Substitutions in a minibinder against an SCP-2 family protein

The target is an SCP-2 sterol transfer family protein from Paraburkholderia caballeronis.

Target sequence: MHNDAMQTLEDALDVLRADAAASYHRVLLELEGLALDVQVGDERFDCRCMDARLRFDAVRRDMRKPQPDITVRTDRHTILALIDGRLTMMNAVLARQLAVQGDALTLARLSRAVVAFSEGALRSRGMRALLQRYRA

Starting binder sequence: SEEEEKEAFSAFTVALLPALRMDSPKRAAEAIIEFAKKFSELNPNFSEKKTRKSIKKAIRFMLKHSKEFVLSEAQQEILKKILEELEKLD

Modelled complex:
């Protein structure tokens, strides 16, 4: 069983698209044009939203150029709790489970995307099944 | 440090967005005041007063850029109420 964070996020987005298309499109709308540098535990990957798709690419650890719009540092437990709606971004920041950097207007878009995702996920049987598989 | 202040500003901007979804400006203000207390308890480099100052800065920024933040009139009123309550504490 493979449990990497990038695959989990890709799977979650596929489930959201299938079960809650309106929420999925709202996530894409908020993230359109953004480049995110994401670290989940020891994993690091890029996420870009363009052409109505979120694309994920693994990042080489020894060198990376450039200027992402957002950097995110967190862990798998925190991502799953945010997706499940059991943890707010406010509480994640308080507990130092989530560190984000970027322009404030851009971070507002990320926050709205997370909310849209969580609202759609609450109505998704596929999402509950995915979370059960990854929570164990 | 300057890096810690930038991280705090970003974190506070993100923390404020859930408060805008609450159904009461008074409850939203109470939530942010409690957030500031807990943040300073967990982050020794940020006093409660310094944290409130940074949160007020984030609120003013969001109000100035309300169009870009896609803030409804109701959401702007929530931010104004939070700002008023924080100013009373200083």
């Amino acid at each position: 069983m493979h449990n990497d964070a990038m695959q989990t996020l890709e799977d979650a987005l596929d489930v959201l698209r299938a079960d809650a298309a309106a929420s999925y499109h709202r996530v894409l709308l908020e993230l359109e044009g953004l480049a995110l540098d994401v670290q989940v535990g020891d994993e690091r990957f890029d996420c870009r939203c363009m052409d109505a798709r979120l694309r994920f690419d693994a990042v080489r650890r020894d060198m990376r150029k450039p200027q992402p719009d957002i950097t995110v540092r967190t862990d798998r437990h925190t991502i799953l709790a945010l997706i499940d709606g059991r943890l707010t971004m406010m509480n994640a920041v308080l507990a130092r489970q989530l560190a984000v950097q970027g322009d404030a207007l851009t971070l507002a878009r990320l926050s709205r995307a997370v909310v849209a995702f969580s609202e759609g996920a609450l109505r998704s049987r596929g999402m509950r099944a995915l979370l059960q598989r990854y929570r164990a | 440090s300057e890096e810690e202040e930038k991280e705090a500003f970003s974190a506070f901007t993100v923390a404020l967005l859930p408060a805008l979804r609450m159904d009461s400006p008074k409850r939203a203000a109470e939530a942010i005041i409690e957030f500031a207390k807990k943040f300073s308890e967990l982050n020794p480099n940020f006093s409660e007063k310094k944290t409130r100052k940074s949160i007020k800065k984030a609120i003013r920024f969001m109000l100035k850029h309300s169009k870009e933040f896609v803030l409804s009139e109701a959401q702007q009123e929530i931010l104004k109420k939070i700002l008023e309550e924080l100013e009373k504490l200083d």

Every structure and binding effect described here is a computed prediction, not a measurement.

The first variant puts leucine in place of the binder's Thr13 and arginine in place of its Val70, and computed binding goes up sharply. Leu13 keeps threonine's contact with target Ala104 but is more hydrophobic. In a loop where valine had no lasting contact, Arg70 forms a salt bridge with target Glu30 and lies against target Arg112 despite their like charges. Either substitution could be responsible, and both enter the working design.

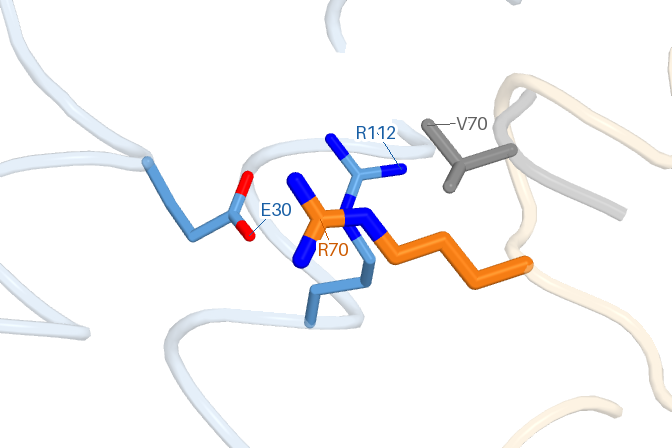
Arginine (orange) in place of Val70 (gray), with target Glu30 and Arg112 (blue). Only one of the repeated predictions is pictured each time, with dashes for its possible hydrogen bonds; a bond that most other predictions lack is treated as absent in the text.

With tryptophan in place of Ser10 and histidine in place of Leu42, the binder is predicted to bind far worse. Ser10 sat against target Val100 and Leu42 against target Leu94, but the variant cannot be placed reliably. Tryptophan may be too bulky, or histidine too polar.

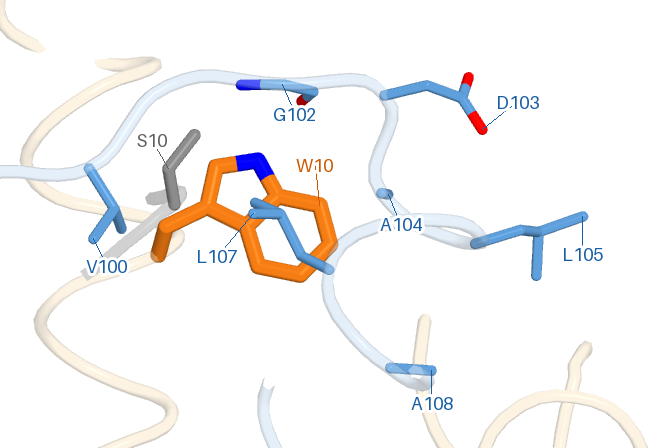
Tryptophan in place of Ser10, overlaid on the earlier pose near target Val100, Gly102 and Ala104.

Threonine in place of Leu13, with leucine in place of Arg70, is expected to reduce affinity greatly. No dependable complex emerges. The pair plausibly undoes the earlier gain, returning a polar group to the contact with target Ala104 and removing the charge that paired with target Glu30.

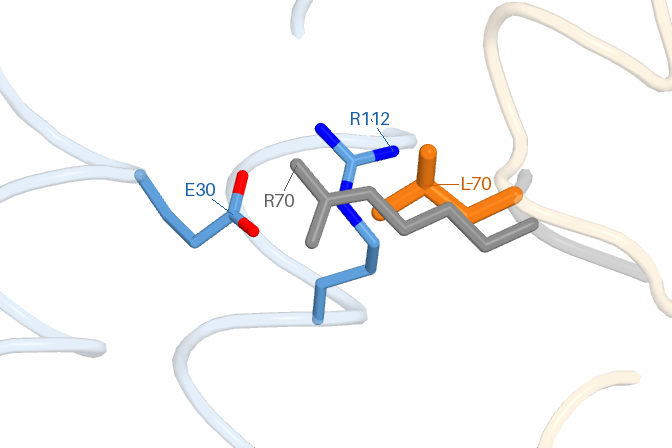
Leucine in place of Arg70, overlaid on the earlier pose near target Glu30 and Arg112.

Asparagine in place of Pro18 makes the modelled interaction stronger. Proline only grazed target Met89, Ser111 and Val115, whereas Asn18 rests on target Met90. Nearby, Ser10 gains a hydrogen bond to the backbone of target Val100 and Leu13 reaches target Leu107, although Phe61 loses its packing. Removing proline may let the first helix settle more favorably, and Asn18 is kept.

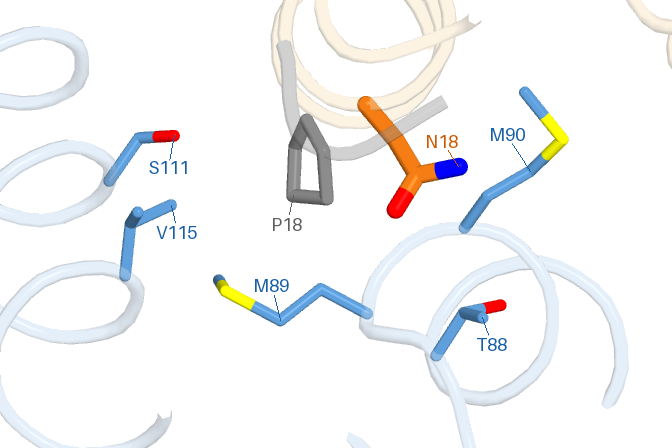
Asparagine in place of Pro18, with target Met89, Met90, Ser111 and Val115.

A variant with arginine in place of Glu7 and alanine in place of Glu68 is expected to be a much weaker binder. Glu7's salt bridge with target Arg73 gives way to two neighboring positive charges, while Ala68 still meets target Leu105. Repulsion may contribute, but so may the loss of Glu68.

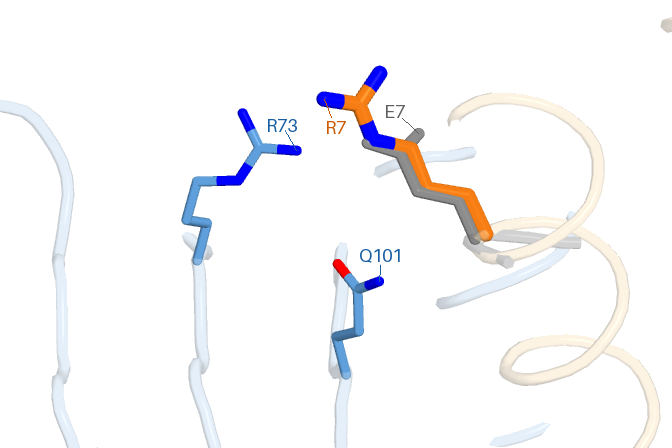
Arginine in place of Glu7, with target Arg73 and Gln101.

Tryptophan in place of Phe61, in the third helix, sends computed binding steeply down. The larger ring contacts target Ala104, which phenylalanine only brushed, but Arg70 stops packing against target Arg112. Extra bulk here may disturb the fit elsewhere.

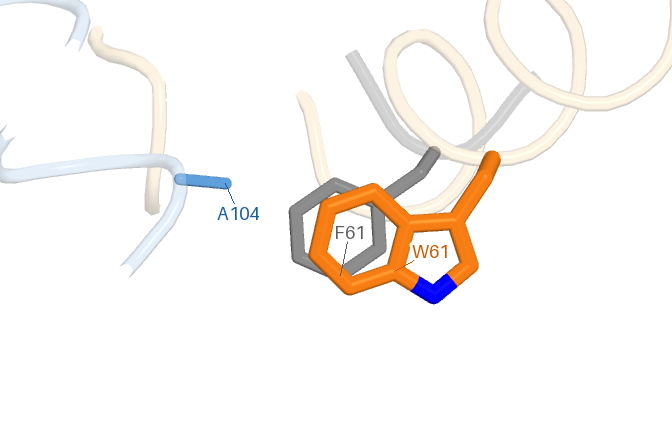
Tryptophan in place of Phe61, with target Ala104.

With tyrosine in place of Ala19 and glycine in place of Glu68, the modelled interaction gets much weaker. Ala19 scarcely reached target Met90 and Glu68 lay on target Leu105; the new contacts are uncertain. Tyrosine could crowd the interface, and glycine could loosen the third helix.

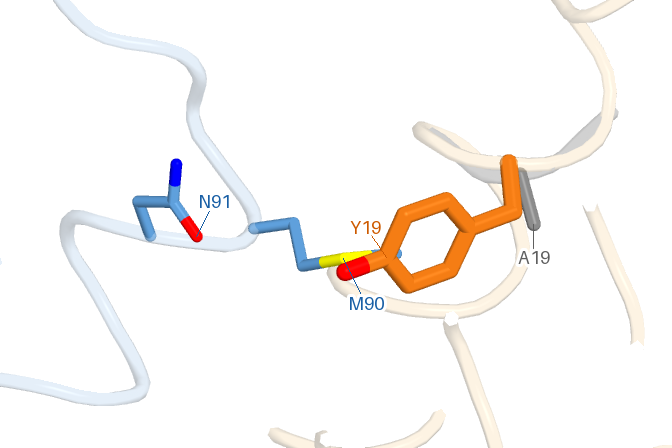
Tyrosine in place of Ala19, overlaid on the earlier pose near target Met90 and Asn91.

The next variant has lysine in place of Leu13, methionine in place of Ala19, tyrosine in place of Ala31 and aspartate in place of Asn43, and is predicted to bind far worse. Its position on the target is unresolved. Leu13 covered target Ala104 and Leu107, both alanines skimmed target Met90, and Asn43 hydrogen-bonded to target Arg96. A charge on that nonpolar patch is one possible cause, and crowding by the larger side chains another.

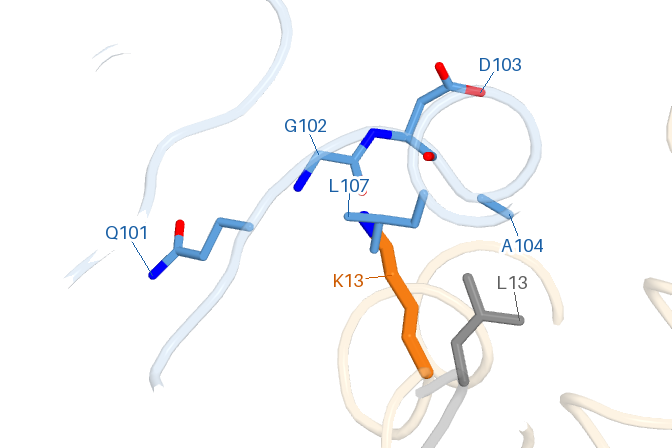
Lysine in place of Leu13, overlaid on the earlier pose near target Ala104 and Leu107.

Combining glycine in place of Leu17, glutamine in place of Arg21, leucine in place of Ile32 and tyrosine in place of Phe35 is expected to reduce affinity severely. Leu17 lay against target Ala108 and Ser111, Arg21 against target Val115, and Phe35 against target Met90, Val93 and Leu94, with Ile32 at the fringe. No trustworthy pose remains, perhaps because packing is disturbed along two helices at once.

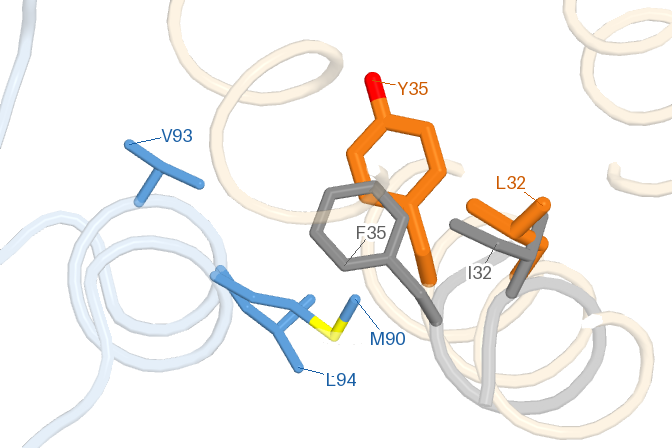
Tyrosine in place of Phe35 and leucine in place of Ile32, overlaid on the earlier pose near target Met90, Val93 and Leu94.

With arginine in place of Ala19 and aspartate in place of Phe61, computed binding drops a long way. The old residues made only glancing contact with target Met90 and Ala104 respectively, yet the variant has no reliable placement. Charges may be poorly tolerated beside these nonpolar residues, or Phe61 may support the binder's own fold.

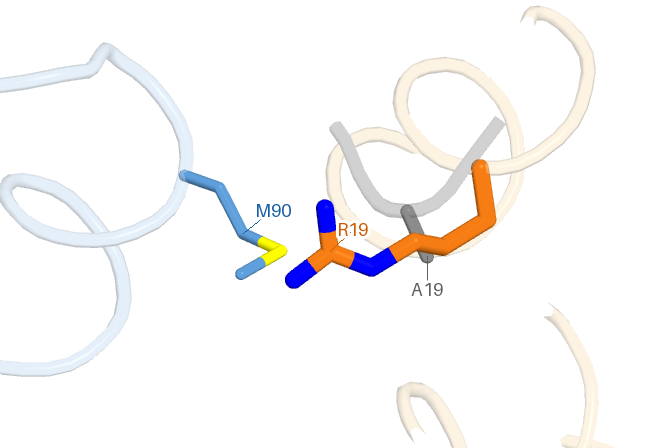
Arginine in place of Ala19, with target Met90.

Phenylalanine in place of Leu17 is expected to give a weaker binder. The ring keeps leucine's contacts with target Ala108 and Ser111 and adds target Leu107, while Phe61 gains target Ala104. However, Arg70 loses its packing against target Arg112, as it did with Trp61, again suggesting that a larger side chain has costs elsewhere.

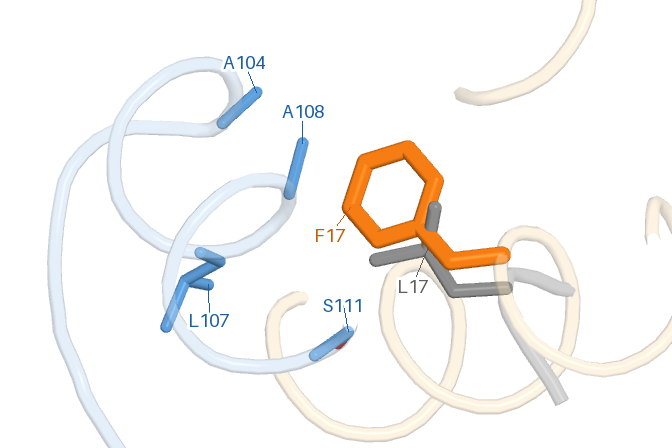
Phenylalanine in place of Leu17, with target Leu107, Ala108 and Ser111.

Arginine in place of Leu13, lysine in place of Ala31, alanine in place of Phe35 and tyrosine in place of Phe69 together make the modelled interaction far weaker. The resulting complex is too uncertain to read. The substitutions bring charge to nonpolar contacts, remove the ring covering target Met90, Val93 and Leu94, and add a hydroxyl where Phe69 met target Ala104, Leu105 and Ala108. Any of these could matter.

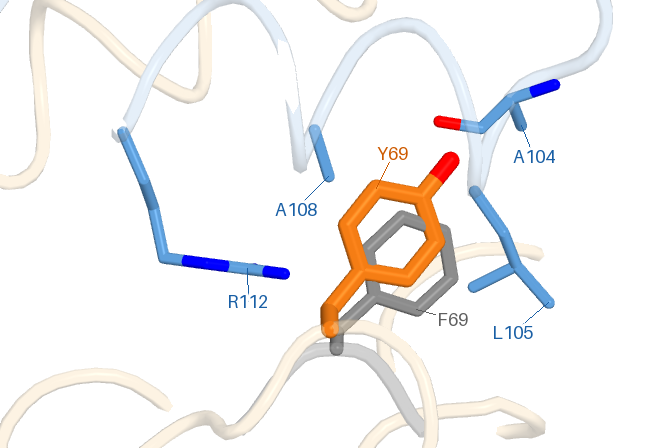
Tyrosine in place of Phe69, overlaid on the earlier pose near target Ala104, Leu105 and Ala108.

Valine in place of Ala15 is expected to enhance affinity. Val15 keeps alanine's contact with target Met90 and extends to target Val93, which the binder's Ala11 and Val14 give up. Val14 now meets target Val100, and Ser10 moves its hydrogen bond to the backbone of target Gly102. A little more hydrophobic volume seems to fill available space, and Val15 joins the working design.

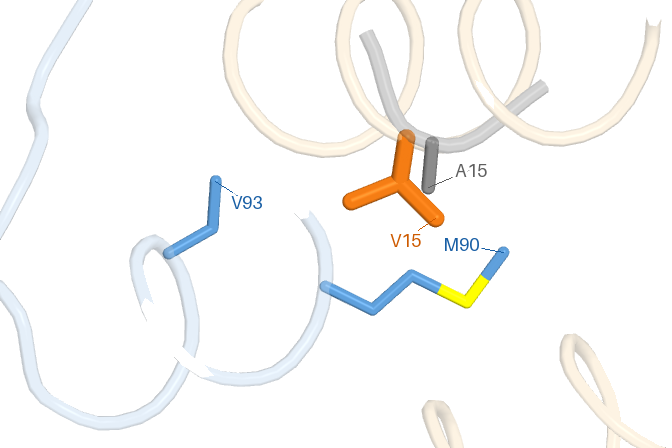
Valine in place of Ala15, with target Met90 and Val93.

A variant carrying aspartate in place of Ser10, isoleucine in place of Asn18, leucine in place of Met22 and glutamine in place of Phe69 is predicted to bind much worse. It finds no convincing pose. Asn18 had been resting on target Met89, and Met22 hardly reached target Met90. Likely costs include the serine hydrogen bond to target Gly102 and the aromatic cover over target Ala104, Leu105 and Ala108.

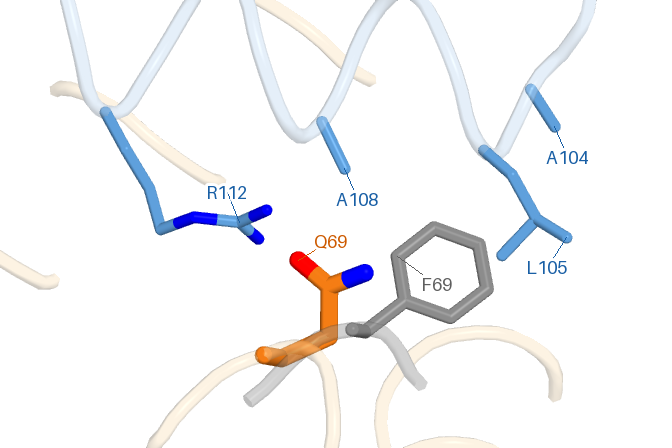
Glutamine in place of Phe69, with target Ala104, Leu105, Ala108 and Arg112.

With glycine in place of Asn43, leucine in place of Phe61, tryptophan in place of Phe69 and isoleucine in place of Arg70, computed binding falls sharply. The new geometry is undetermined, but the side chains that bonded to target Arg96 and Glu30 are gone, and both residues near target Ala104 change shape. These effects cannot be separated.

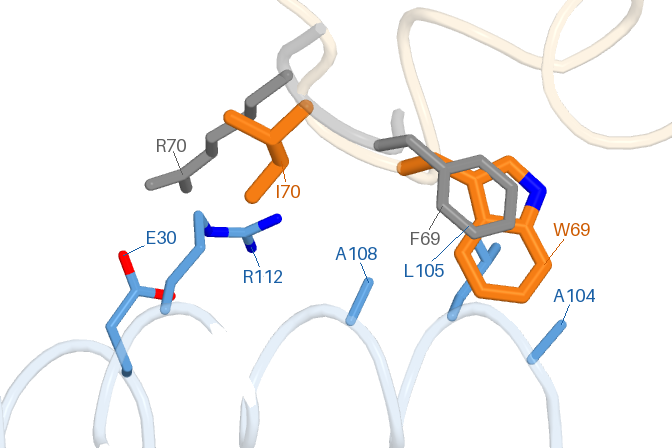
Tryptophan in place of Phe69 and isoleucine in place of Arg70, overlaid on the earlier pose near target Glu30, Leu105 and Arg112.

Glutamine in place of Phe35 is expected to reduce affinity greatly. Phe35, in the second helix, lay against target Val93 and Leu94, and this substitution alone leaves no credible complex. A flexible polar amide presumably cannot replace the ring's broad hydrophobic face.

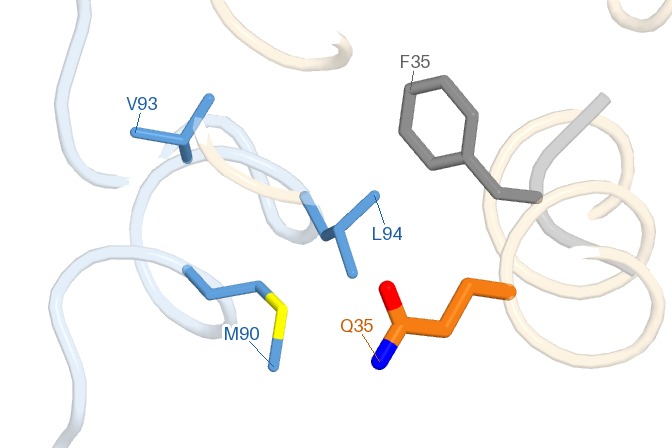
Glutamine in place of Phe35, with target Met90, Val93 and Leu94.

Aspartate in place of Val15, isoleucine in place of Ala31, methionine in place of Glu68 and lysine in place of Arg70 are expected to yield a far weaker binder. Val15 and Ala31 both touched target Met90, Glu68 met target Leu105, and Arg70 paired with target Glu30. Burying aspartate against target Met90 and Val93 looks costly, though without a reliable pose the cause stays open.

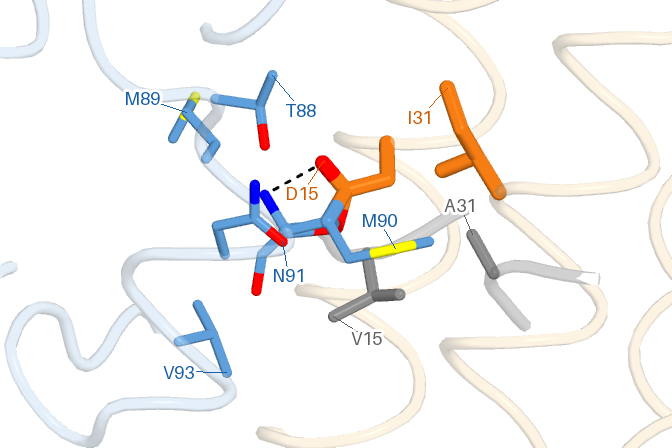
Aspartate in place of Val15 and isoleucine in place of Ala31, with target Met89, Met90 and Val93.

With lysine in place of Glu2, aspartate in place of Glu3, arginine in place of Glu7 and glycine in place of Lys26, the modelled interaction gets stronger. Arg7 lies against target Gln101, which Glu7 only grazed, and the other new residues make no persistent target contact. Arg7 fared badly earlier, but it then came with Ala68 and displaced a salt bridge to target Arg73 that Glu7 has since lost. Context may therefore matter, although no single substitution can be credited. All four are carried forward.

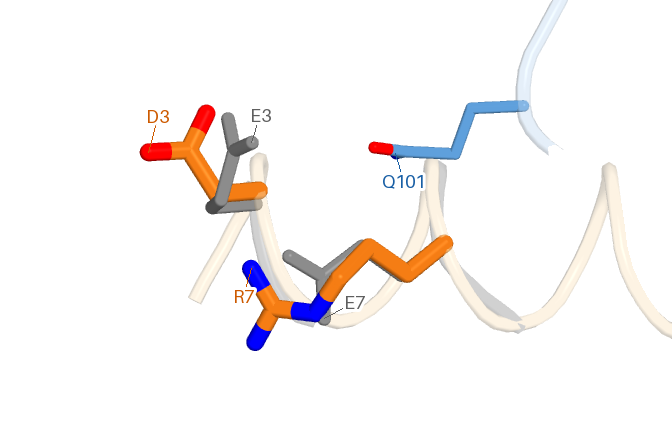
Arginine in place of Glu7 and aspartate in place of Glu3, with target Gln101.

Lysine in place of Arg70 leaves computed binding about the same. Lys70 still lies against target Arg112 but lacks the salt bridge to target Glu30. This suggests that the bridge is dispensable and that packing by a long, basic side chain may count for more. The working design keeps Arg70.

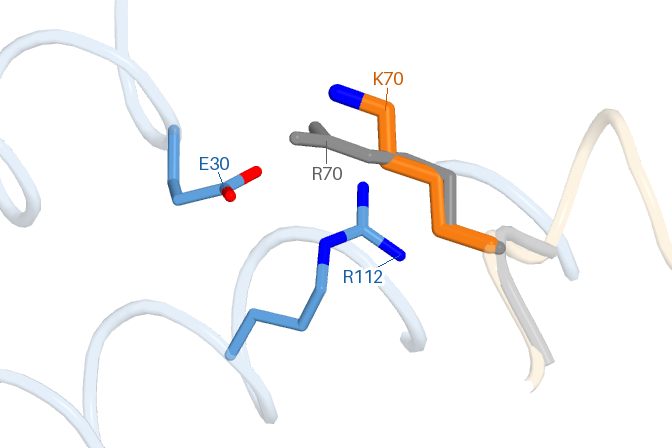
Lysine in place of Arg70, with target Glu30 and Arg112.

The best design overall carries Lys2, Asp3, Arg7, Leu13, Val15, Asn18, Gly26 and Arg70. It is predicted to bind far better than the starting binder, with a confidently modelled interface.

Final binder sequence: SKDEEKRAFSAFLVVLLNALRMDSPGRAAEAIIEFAKKFSELNPNFSEKKTRKSIKKAIRFMLKHSKEFRLSEAQQEILKKILEELEKLD

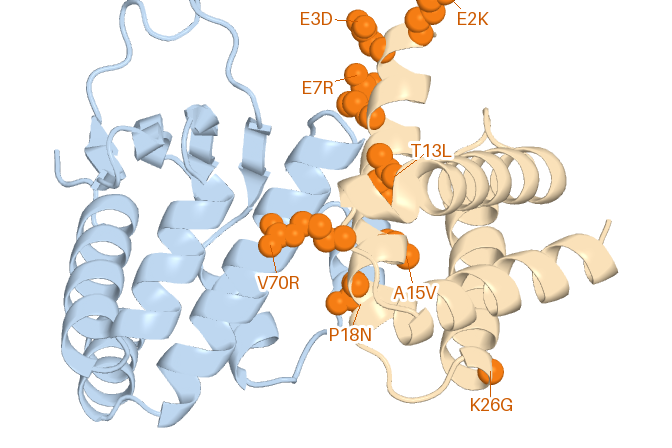
The final complex, with the target pale blue, the binder pale orange and side chains that differ from the start as orange spheres.

The predictions favor a binder that covers two largely nonpolar stretches of this target with well-sized hydrophobic side chains. Against target Met89, Met90, Val93 and Leu94, they favor valine at binder position 15, asparagine over proline at 18 and phenylalanine at 35, with Val14, Phe39 and Leu42 adding to the packing. Against target Ala104, Leu105, Leu107 and Ala108, they favor leucines at 13 and 17 and phenylalanines at 61 and 69. Around these, the favored design keeps a small hydrogen-bond donor at 10 for the target backbone, Asn43 for target Arg96, and arginine or lysine at 70 alongside target Arg112.

The predictions argue against larger rings at binder positions 17 and 61, even when they add contacts, and against a polar amide at 35. Less certainly, because these substitutions came in groups, they also disfavor charges at 13, 15, 19, 31 and 61, glycine at the helical contacts 17 and 68, and replacing Ser10 or Phe69.